Side-chain substitutions in a minibinder against a Bacillus XRE-family regulator

Target sequence: MNSEETTEIGAYIKKIRESKNLGVNQLAQYAGVSAAQISRIENGKRENPKPETLAKLAKALKVDYDELMSKAGYIDTDEKKKNEEINTAFHDFDNLTDEEKEHLEIQLEIFRELKKRKMTKERNEDK

Starting binder sequence: QSEEERLFESIERFAEAIAEVAKKHGKELSEDEEEKFLLFAIYLAARSPNAEELAKAALEKYLAQ

Backbone model:
């Protein structure tokens, strides 16, 4: 689910660094993180930076640590996977053939018929 | 027989869950919307053990738009 050619965390770090007019080497010096590591993160070659590294970058960039952790996938990972599952299933459902859709509609129709019969039986038993 | 009863009970649960989510958001679903999400839940039931949870989450996401 990355929005561009890089990871979500990499794109976010680059955006903030550039908004503060910092070069990669300047951020590396300020954060205490190697320039090579920052470059790999920004270019999507390091998809899961360590939490310690994210903490150093958050401090240097003066951004919320939890924000970086969320964009790196450390927070709300289960919810993200659930959303991806929902989107995939709904897309597949919307692209069912007319025949496949009719099959589901028949199952629903059978349910409605059985429900009607069950309600009729319950009324008769009350008598 | 037992399989048909389980399907019936599952679809009843789906219908109740859809109604609960709509009520929680203070919204009325059209007949077409209700049928679509009920059919989606039936579709999921054959493909996922979490069909009810996923169907509810999908409806909540739809209504939040």
């Amino acid at each position: 689910m990355n929005s561009e050619e890089t990871t979500e965390i990499g794109a976010y770090i680059k955006k903030i660094r550039e908004s503060k007019n910092l070069g990669v080497n300047q951020l590396a010096q300020y954060a205490g993180v190697s320039a090579a590591q920052i470059s790999r993160i920004e270019n999507g070659k390091r998809e899961n930076p360590k939490p310690e590294t994210l903490a150093k970058l958050a401090k240097a960039l003066k951004v919320d640590y939890d924000e970086l952790m969320s964009k790196a996938g450390y927070i709300d990972t289960d919810e993200k996977k659930k959303n991806e599952e929902i989107n995939t299933a709904f897309h597949d459902f919307d692209n069912l053939t007319d025949e496949e859709k009719e099959h589901l509609e028949i199952q629903l129709e059978i349910f409605r018929e059985l429900k009607k019969r069950k309600m009729t039986k319950e009324r008769n038993e009350d008598k | 027989q037992s399989e048909e009863e389980r399907l019936f009970e599952s679809i009843e649960r789906f219908a109740e869950a859809i109604a609960e989510v709509a009520k929680k958001h203070g919204k009325e679903l059209s007949e077409d919307e209700e049928e679509k999400f009920l059919l989606f839940a039936i579709y999921l039931a054959a493909r996922s053990p979490n069909a009810e949870e996923l169907a509810k989450a999908a409806l909540e996401k739809y209504l939040a738009q």

The target was a transcriptional regulator with an XRE-family helix-turn-helix domain, from an unclassified Bacillus. The 65-residue binder was modeled against a mostly helical site running from K82 to K118, where hydrophobic side chains lay among charged and polar ones. All structures and binding effects described here are computed predictions, and none was measured.

In the starting complex, F8, I11 and E12 of the binder's first helix gathered around target F111. From the second helix, E35, L38, L39 and I42 met target L108, while F37, F40 and Y43 covered target A89, F90, F93, L96 and L104 between them. The third helix lay along target K82 to N87. In each round, a script made substitutions in the current lead, the best design up to that point.

Round 1. Predicted affinity after Y43L stood far below that of the starting design, which remained the current lead. Y43, in the second helix, had packed against target F93, L96 and L104. Leucine is shorter and has no flat ring, so it may have been unable to span that patch. The mutant could not be placed on the target with confidence, leaving its contacts unknown.

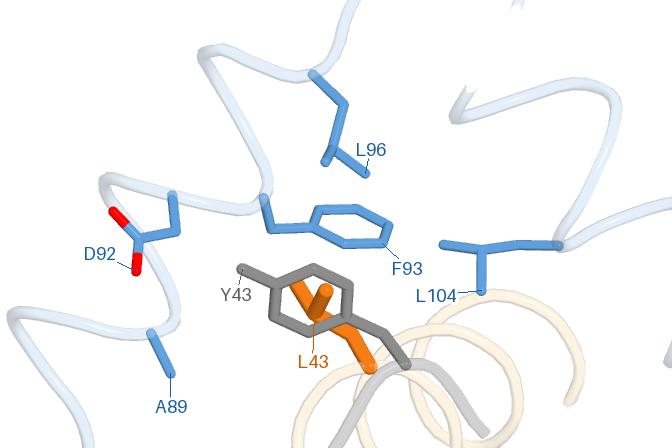
Y43L near target F93, L96 and L104, with the old side chain in gray, the new one in orange and target residues in blue. Each close-up shows one of several predicted models, with close polar atoms joined by dashes; some don't hold up in repeat predictions, and the text doesn't count them.

Round 2. The A58F mutant was expected to bind about as well as the current lead and was not kept. A58, in the third helix, had only grazed target I86, whereas phenylalanine lay against both I86 and F90. Binder F37 lost its own contact with F90, so one ring may simply have taken over from another.

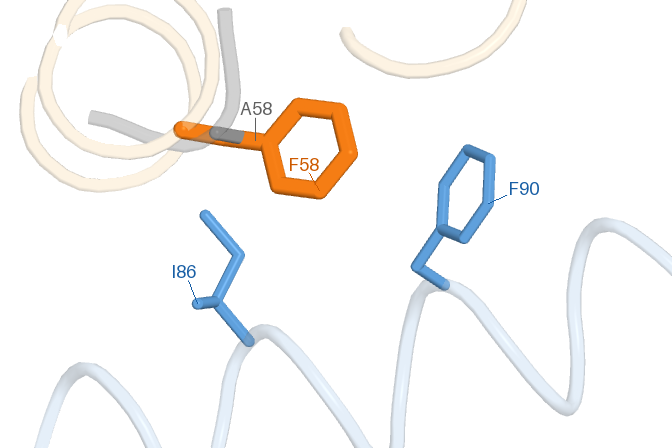
A58F with target I86 and F90.

Round 3. Following E12L, computed affinity increased, and the mutant became the current lead. Both glutamate and leucine at this first-helix position packed on target F111. The gain probably came from the character of the contact, since leucine offers an aromatic ring a nonpolar surface with no charge to be drawn out of water. Elsewhere, binder E53 stopped packing against target K82.

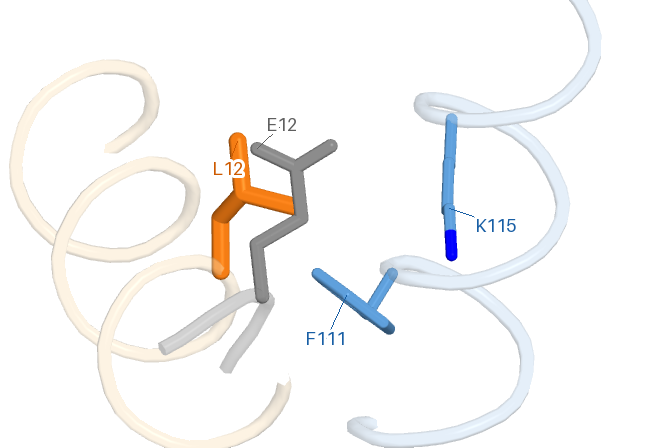
E12L with target F111 and K115.

Round 4. The modeled complex suggested that A46Q tightened binding, and the substitution was carried forward alongside E12L. A46, in the second helix, had made no consistent contact with the target. The longer glutamine reached target Q107 and formed a hydrogen bond. Amides can both donate and accept such bonds, so this pairing was a plausible source of the improvement.

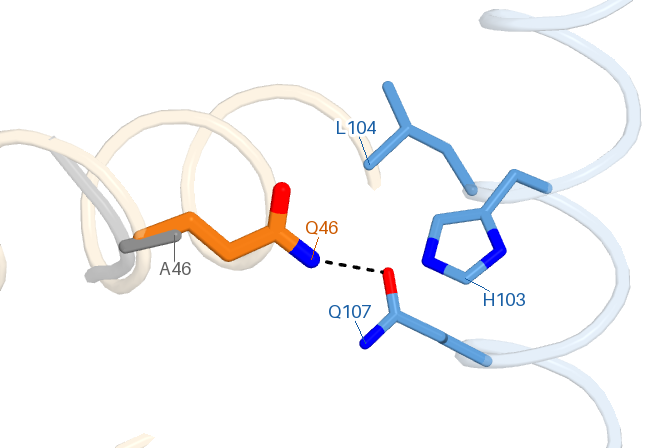
A46Q with target H103, L104 and Q107.

Round 5. Together, K36R and S48K made the binder superior to the current lead in predicted binding, and both were retained. In the second helix, K36 had rested on target F93, while R36 packed on F90 and formed a salt bridge with D94. In the loop after that helix, S48 had just brushed target E85, while K48 formed a salt bridge with it. Each new side chain paired a positive charge with a target acid, but their separate contributions could not be resolved.

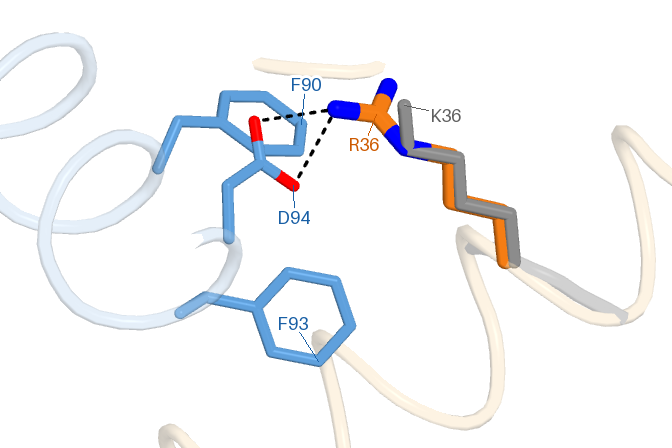
K36R with target F90, F93 and D94.

Round 6. Predicted affinity after Y43F stood about level with that of the current lead, which was left unchanged. Tyrosine and phenylalanine both packed against target D92, F93, L96 and L104. The hydroxyl group therefore seemed dispensable. Read alongside Y43L, this pointed to the aromatic ring as the useful part of the residue.

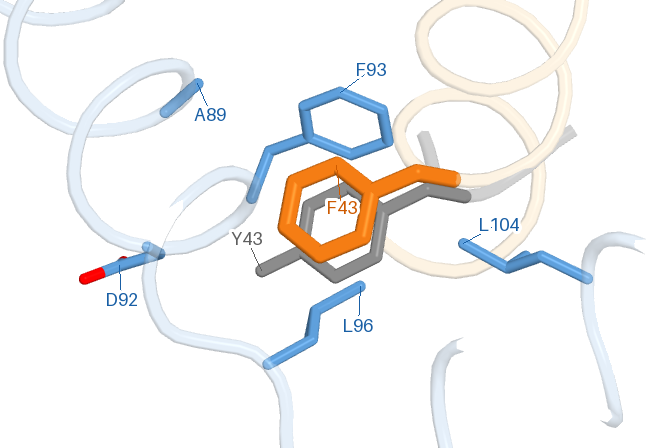
Y43F with target D92, F93, L96 and L104.

Round 7. The mutant combining E9D and Y43F was expected to bind much as the current lead did, and neither substitution was adopted. F43 again reproduced the tyrosine's contacts. E9, in the first helix, had been marginally in touch with target K118, and the shorter aspartate had no stable partner, apparently at little cost. A close approach between two acids, binder E35 and target E105, also disappeared without evident benefit.

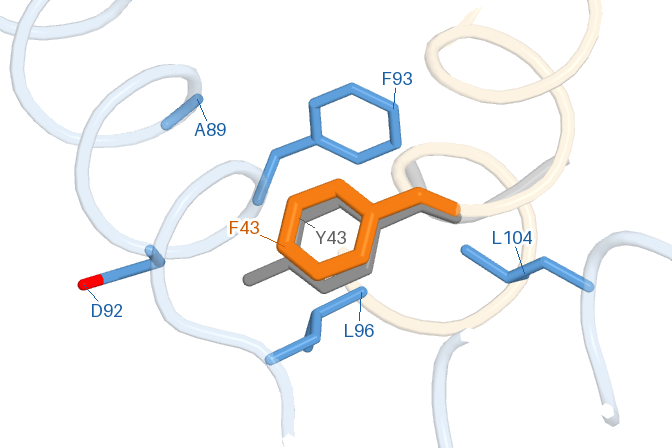
Y43F with target A89, D92, F93, L96 and L104.

Round 8. Following L12Q, computed affinity decreased, so leucine was kept. In the current lead, L12 packed against target K115 as well as F111, whereas glutamine held only F111. Glutamine resembles the original glutamate without its charge, so the result suggested that this position benefited from hydrophobic character and that neutrality alone was not enough.

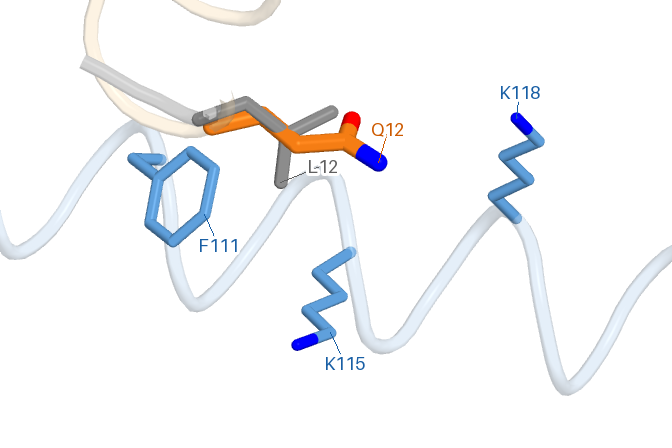
L12Q with target F111, K115 and K118.

Round 9. The modeled complex suggested that F40V greatly loosened binding, and it was discarded. F40, in the second helix, had lain across target A89, F90 and F93. Valine still touched F90 and F93 but no longer reached A89. Its small, branched side chain probably left this aromatic patch underfilled, and valine is also less favorable in a helix.

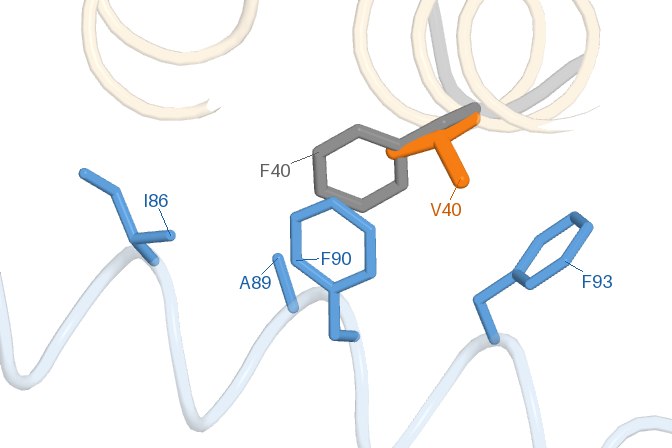
F40V with target I86, A89, F90 and F93.

Round 10. I11Y left the binder on par with the current lead in predicted binding and was not taken up. I11, in the first helix, had contacted only target F111, while tyrosine extended to L108, R112 and K115 as well. Binder L7 and I42 moved into contact with F111, but L12 left it, F8 lost target K118, and I42 lost target Q107. The larger ring seemed to redistribute the packing without improving it.

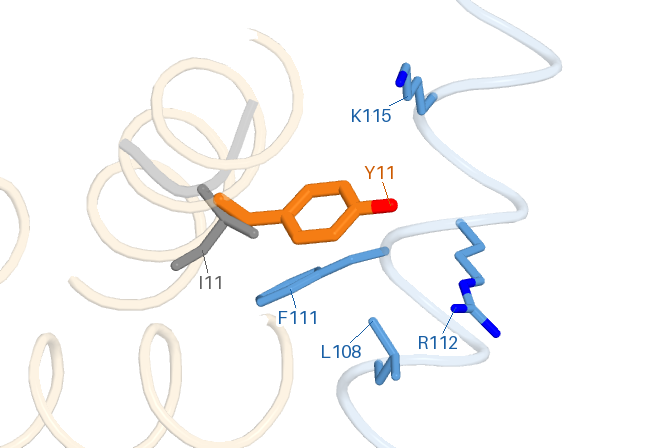
I11Y with target L108, F111, R112 and K115.

Round 11. Predicted affinity after F8M and K48V stood far below that of the current lead, and the pair was dropped. F8, in the first helix, had packed on target F111, L114, K115 and K118. The slimmer methionine kept F111 and L114 but lost the lysines. In the loop, valine gave up the salt bridge to target E85 and made no lasting contact in its place. Either loss, or both, could have accounted for the decline.

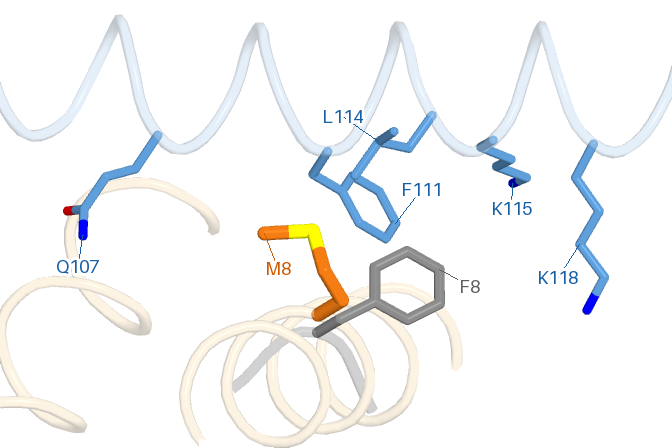
F8M with target F111, L114, K115 and K118.

Round 12. The A58D mutant was expected to bind far less tightly than the current lead and was set aside. A58 by now packed on target I86 and F90, and aspartate kept only I86. Binder L12 also lost target K115, and I42 lost target Q107. Since phenylalanine had been tolerated here earlier, size was an unlikely cause. More probably, a carboxylate was costly against this nonpolar surface and unfavorable within the helix.

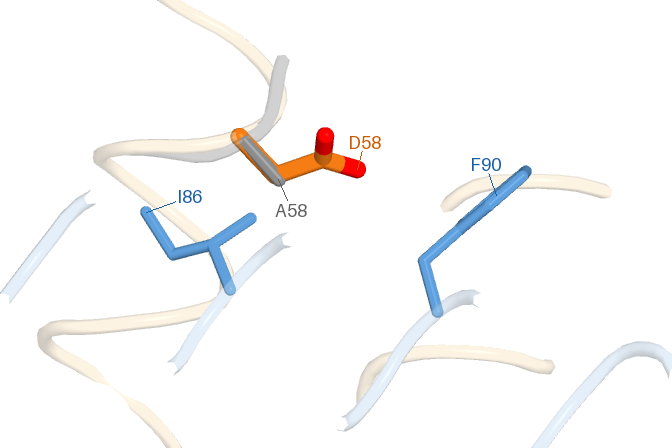
A58D with target I86 and F90.

Round 13. Following L12R, computed affinity decreased, and the current lead stood. Arginine stayed on target F111, lost the leucine's contact with K115, and brought its positive charge close to K118. Binder F8 lost K118 and I42 lost target Q107, although L7 gained Q107 and K48 gained packing on target E85. Repulsion may have contributed, but acidic, neutral polar and basic residues had now all fared worse than leucine, suggesting a general preference for a nonpolar side chain.

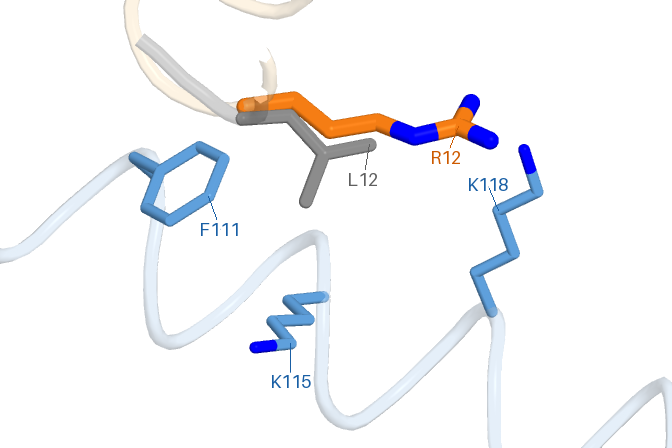
L12R with target F111, K115 and K118.

Round 14. The modeled complex suggested that A57L made little difference to binding, so alanine was retained. A57, in the third helix, had lightly touched target K82 and I86, and leucine packed against K82. Binder K48 and L54 also gained packing on target E85 and I86, respectively. Contact with a flexible lysine at the edge of the site may have been worth little.

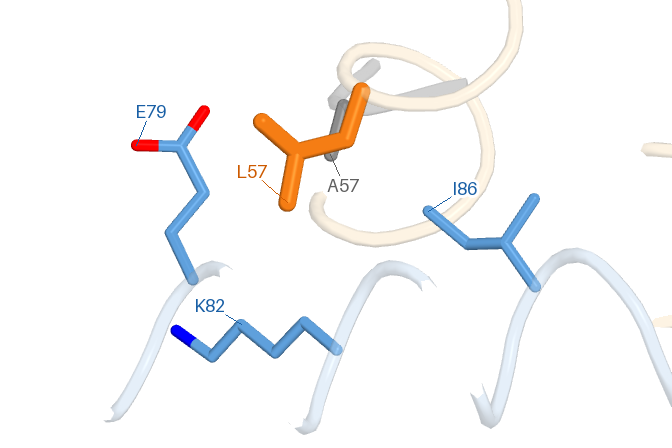
A57L with target E79, K82 and I86.

Round 15. Combining E9D with L44W made the binder far inferior to the current lead in predicted binding, and neither was kept. D9 again lacked the glutamate's faint contact with target K118. L44, in the second helix, had scarcely reached target A89, while tryptophan packed on A89 and D92 and hydrogen-bonded to the A89 backbone. Binder L54 and A57 gained packing, but I42 lost target Q107 and E53 lost its salt bridge to target K82. Because E9D had been tolerated in round 7, tryptophan was the likelier cause, though its added contacts did not explain the drop.

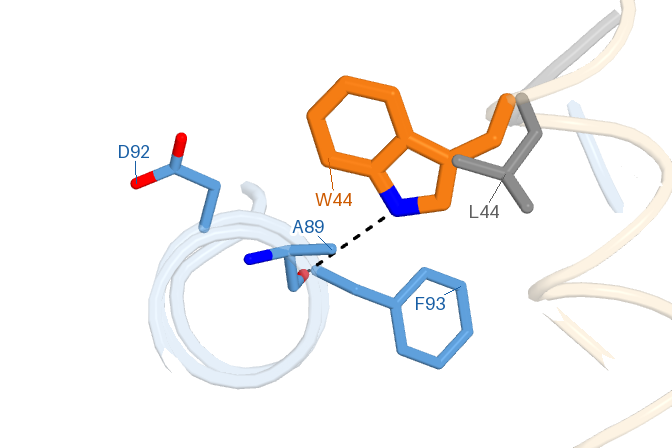
L44W with target A89, D92 and F93.

Round 16. Predicted affinity after E35R stood about level with that of the current lead, and the substitution was not adopted. E35, in the second helix, had packed on target L108 while lying close to the like-charged E105. Arginine replaced that apparent repulsion with a salt bridge but gave up L108. The two effects may have offset each other.

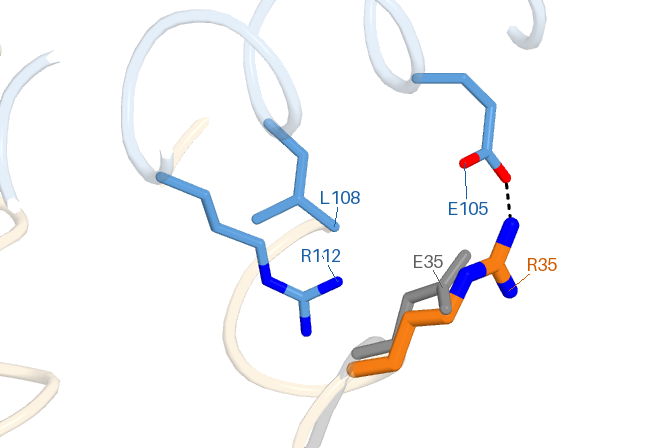
E35R with target E105, L108 and R112.

Round 17. The I11L mutant was expected to bind about as well as the current lead, which stayed in place. Leucine packed on target F111 as isoleucine had, consistent with their equal size and similar hydrophobicity. Binder E35 again moved away from target E105 with no apparent gain.

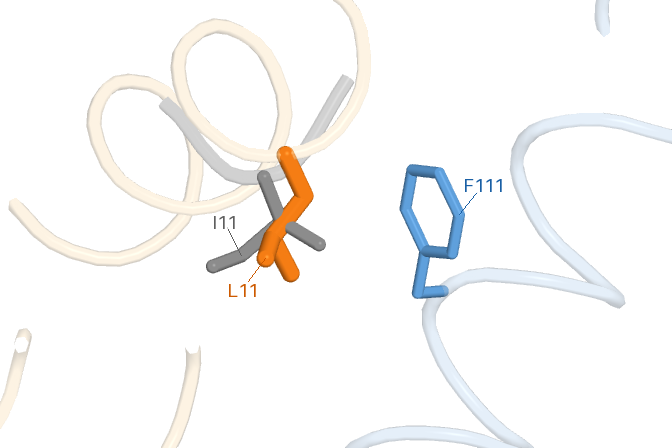
I11L with target F111.

Round 18. Following F8W and A58W together, computed affinity decreased sharply, and both were discarded. W8 kept target F111 and K118 but lost the phenylalanine's contacts with L114 and K115. W58 touched target I86 and F90, as alanine had. Binder F37 lost F90 and L12 lost K115, while L54 gained I86 and E35 drew away from target E105. The bulky rings may have disturbed neighboring packing, but neither could be singled out.

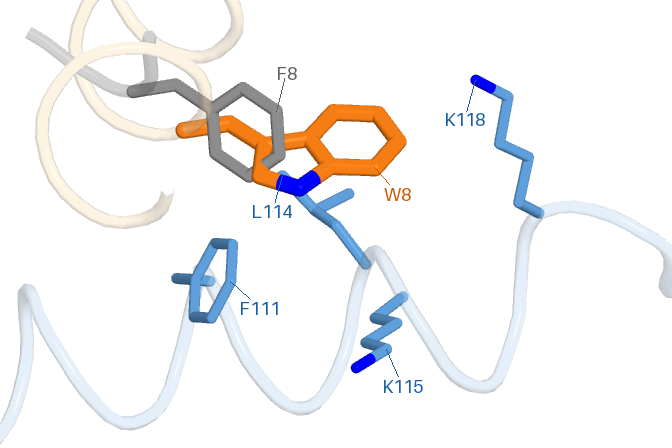
F8W with target F111, L114, K115 and K118.

Round 19. The modeled complex suggested that A15I loosened binding, and it was not retained. Both alanine and isoleucine at this first-helix position packed on target F111, so the extra bulk found no new partner. Binder L12, one turn away, lost target K115, and E35 was no longer near target E105. Crowding around F111 by the branched side chain was a possible explanation.

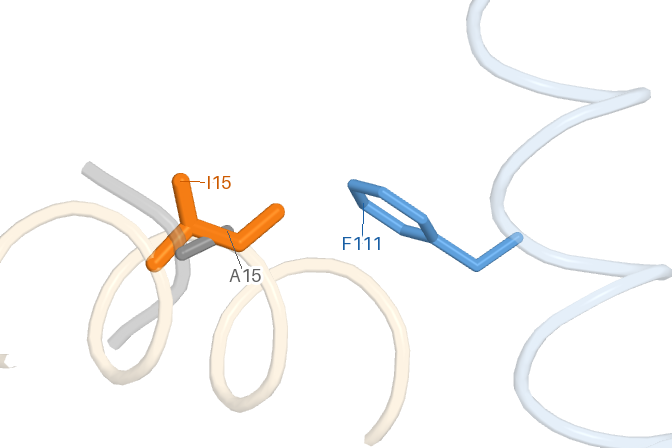
A15I with target F111.

The best design overall was the lead established in round 5, carrying E12L, K36R, A46Q and S48K. Its predicted binding was far better than that of the starting design, and its interface was modeled with confidence. The hydrogen bond from Q46 to target Q107 was not among the steady contacts of the final model, so that explanation remained tentative.

Final binder sequence: QSEEERLFESILRFAEAIAEVAKKHGKELSEDEEERFLLFAIYLAQRKPNAEELAKAALEKYLAQ

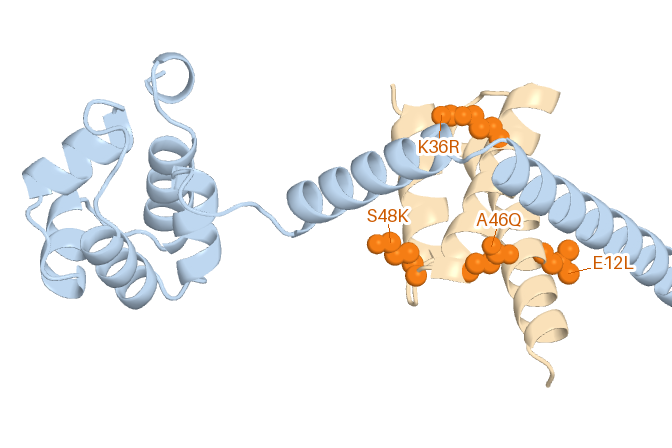
The final complex, with the target in pale blue, the binder in pale orange and side chains that differ from the start as orange spheres.

Overall, the predictions favored a hydrophobic interface with complementary charges at its margins. Against target A89, F90, F93, L96 and L104, they favored aromatic rings: phenylalanine at binder position 40, and tyrosine or phenylalanine at 43. Around target F111, they favored leucine at 12 and alanine at 15, while position 11 accepted isoleucine, leucine or tyrosine. Phenylalanine at 8 also appeared worth keeping, although it was only replaced in paired substitutions. Binder L38, L39 and I42 covered target L108 but were never varied. Among polar residues, the models favored glutamine at 46 and the combination of arginine at 36 and lysine at 48, facing target D94 and E85.

The predictions argued against small aliphatic residues at binder positions 40 and 43, polar or charged residues at 12, isoleucine at 15 and an acid at 58. Tryptophan at 44, or at 8 and 58 together, also appeared best avoided. New contacts alone, as at positions 11, 35 and 57, did not raise predicted affinity.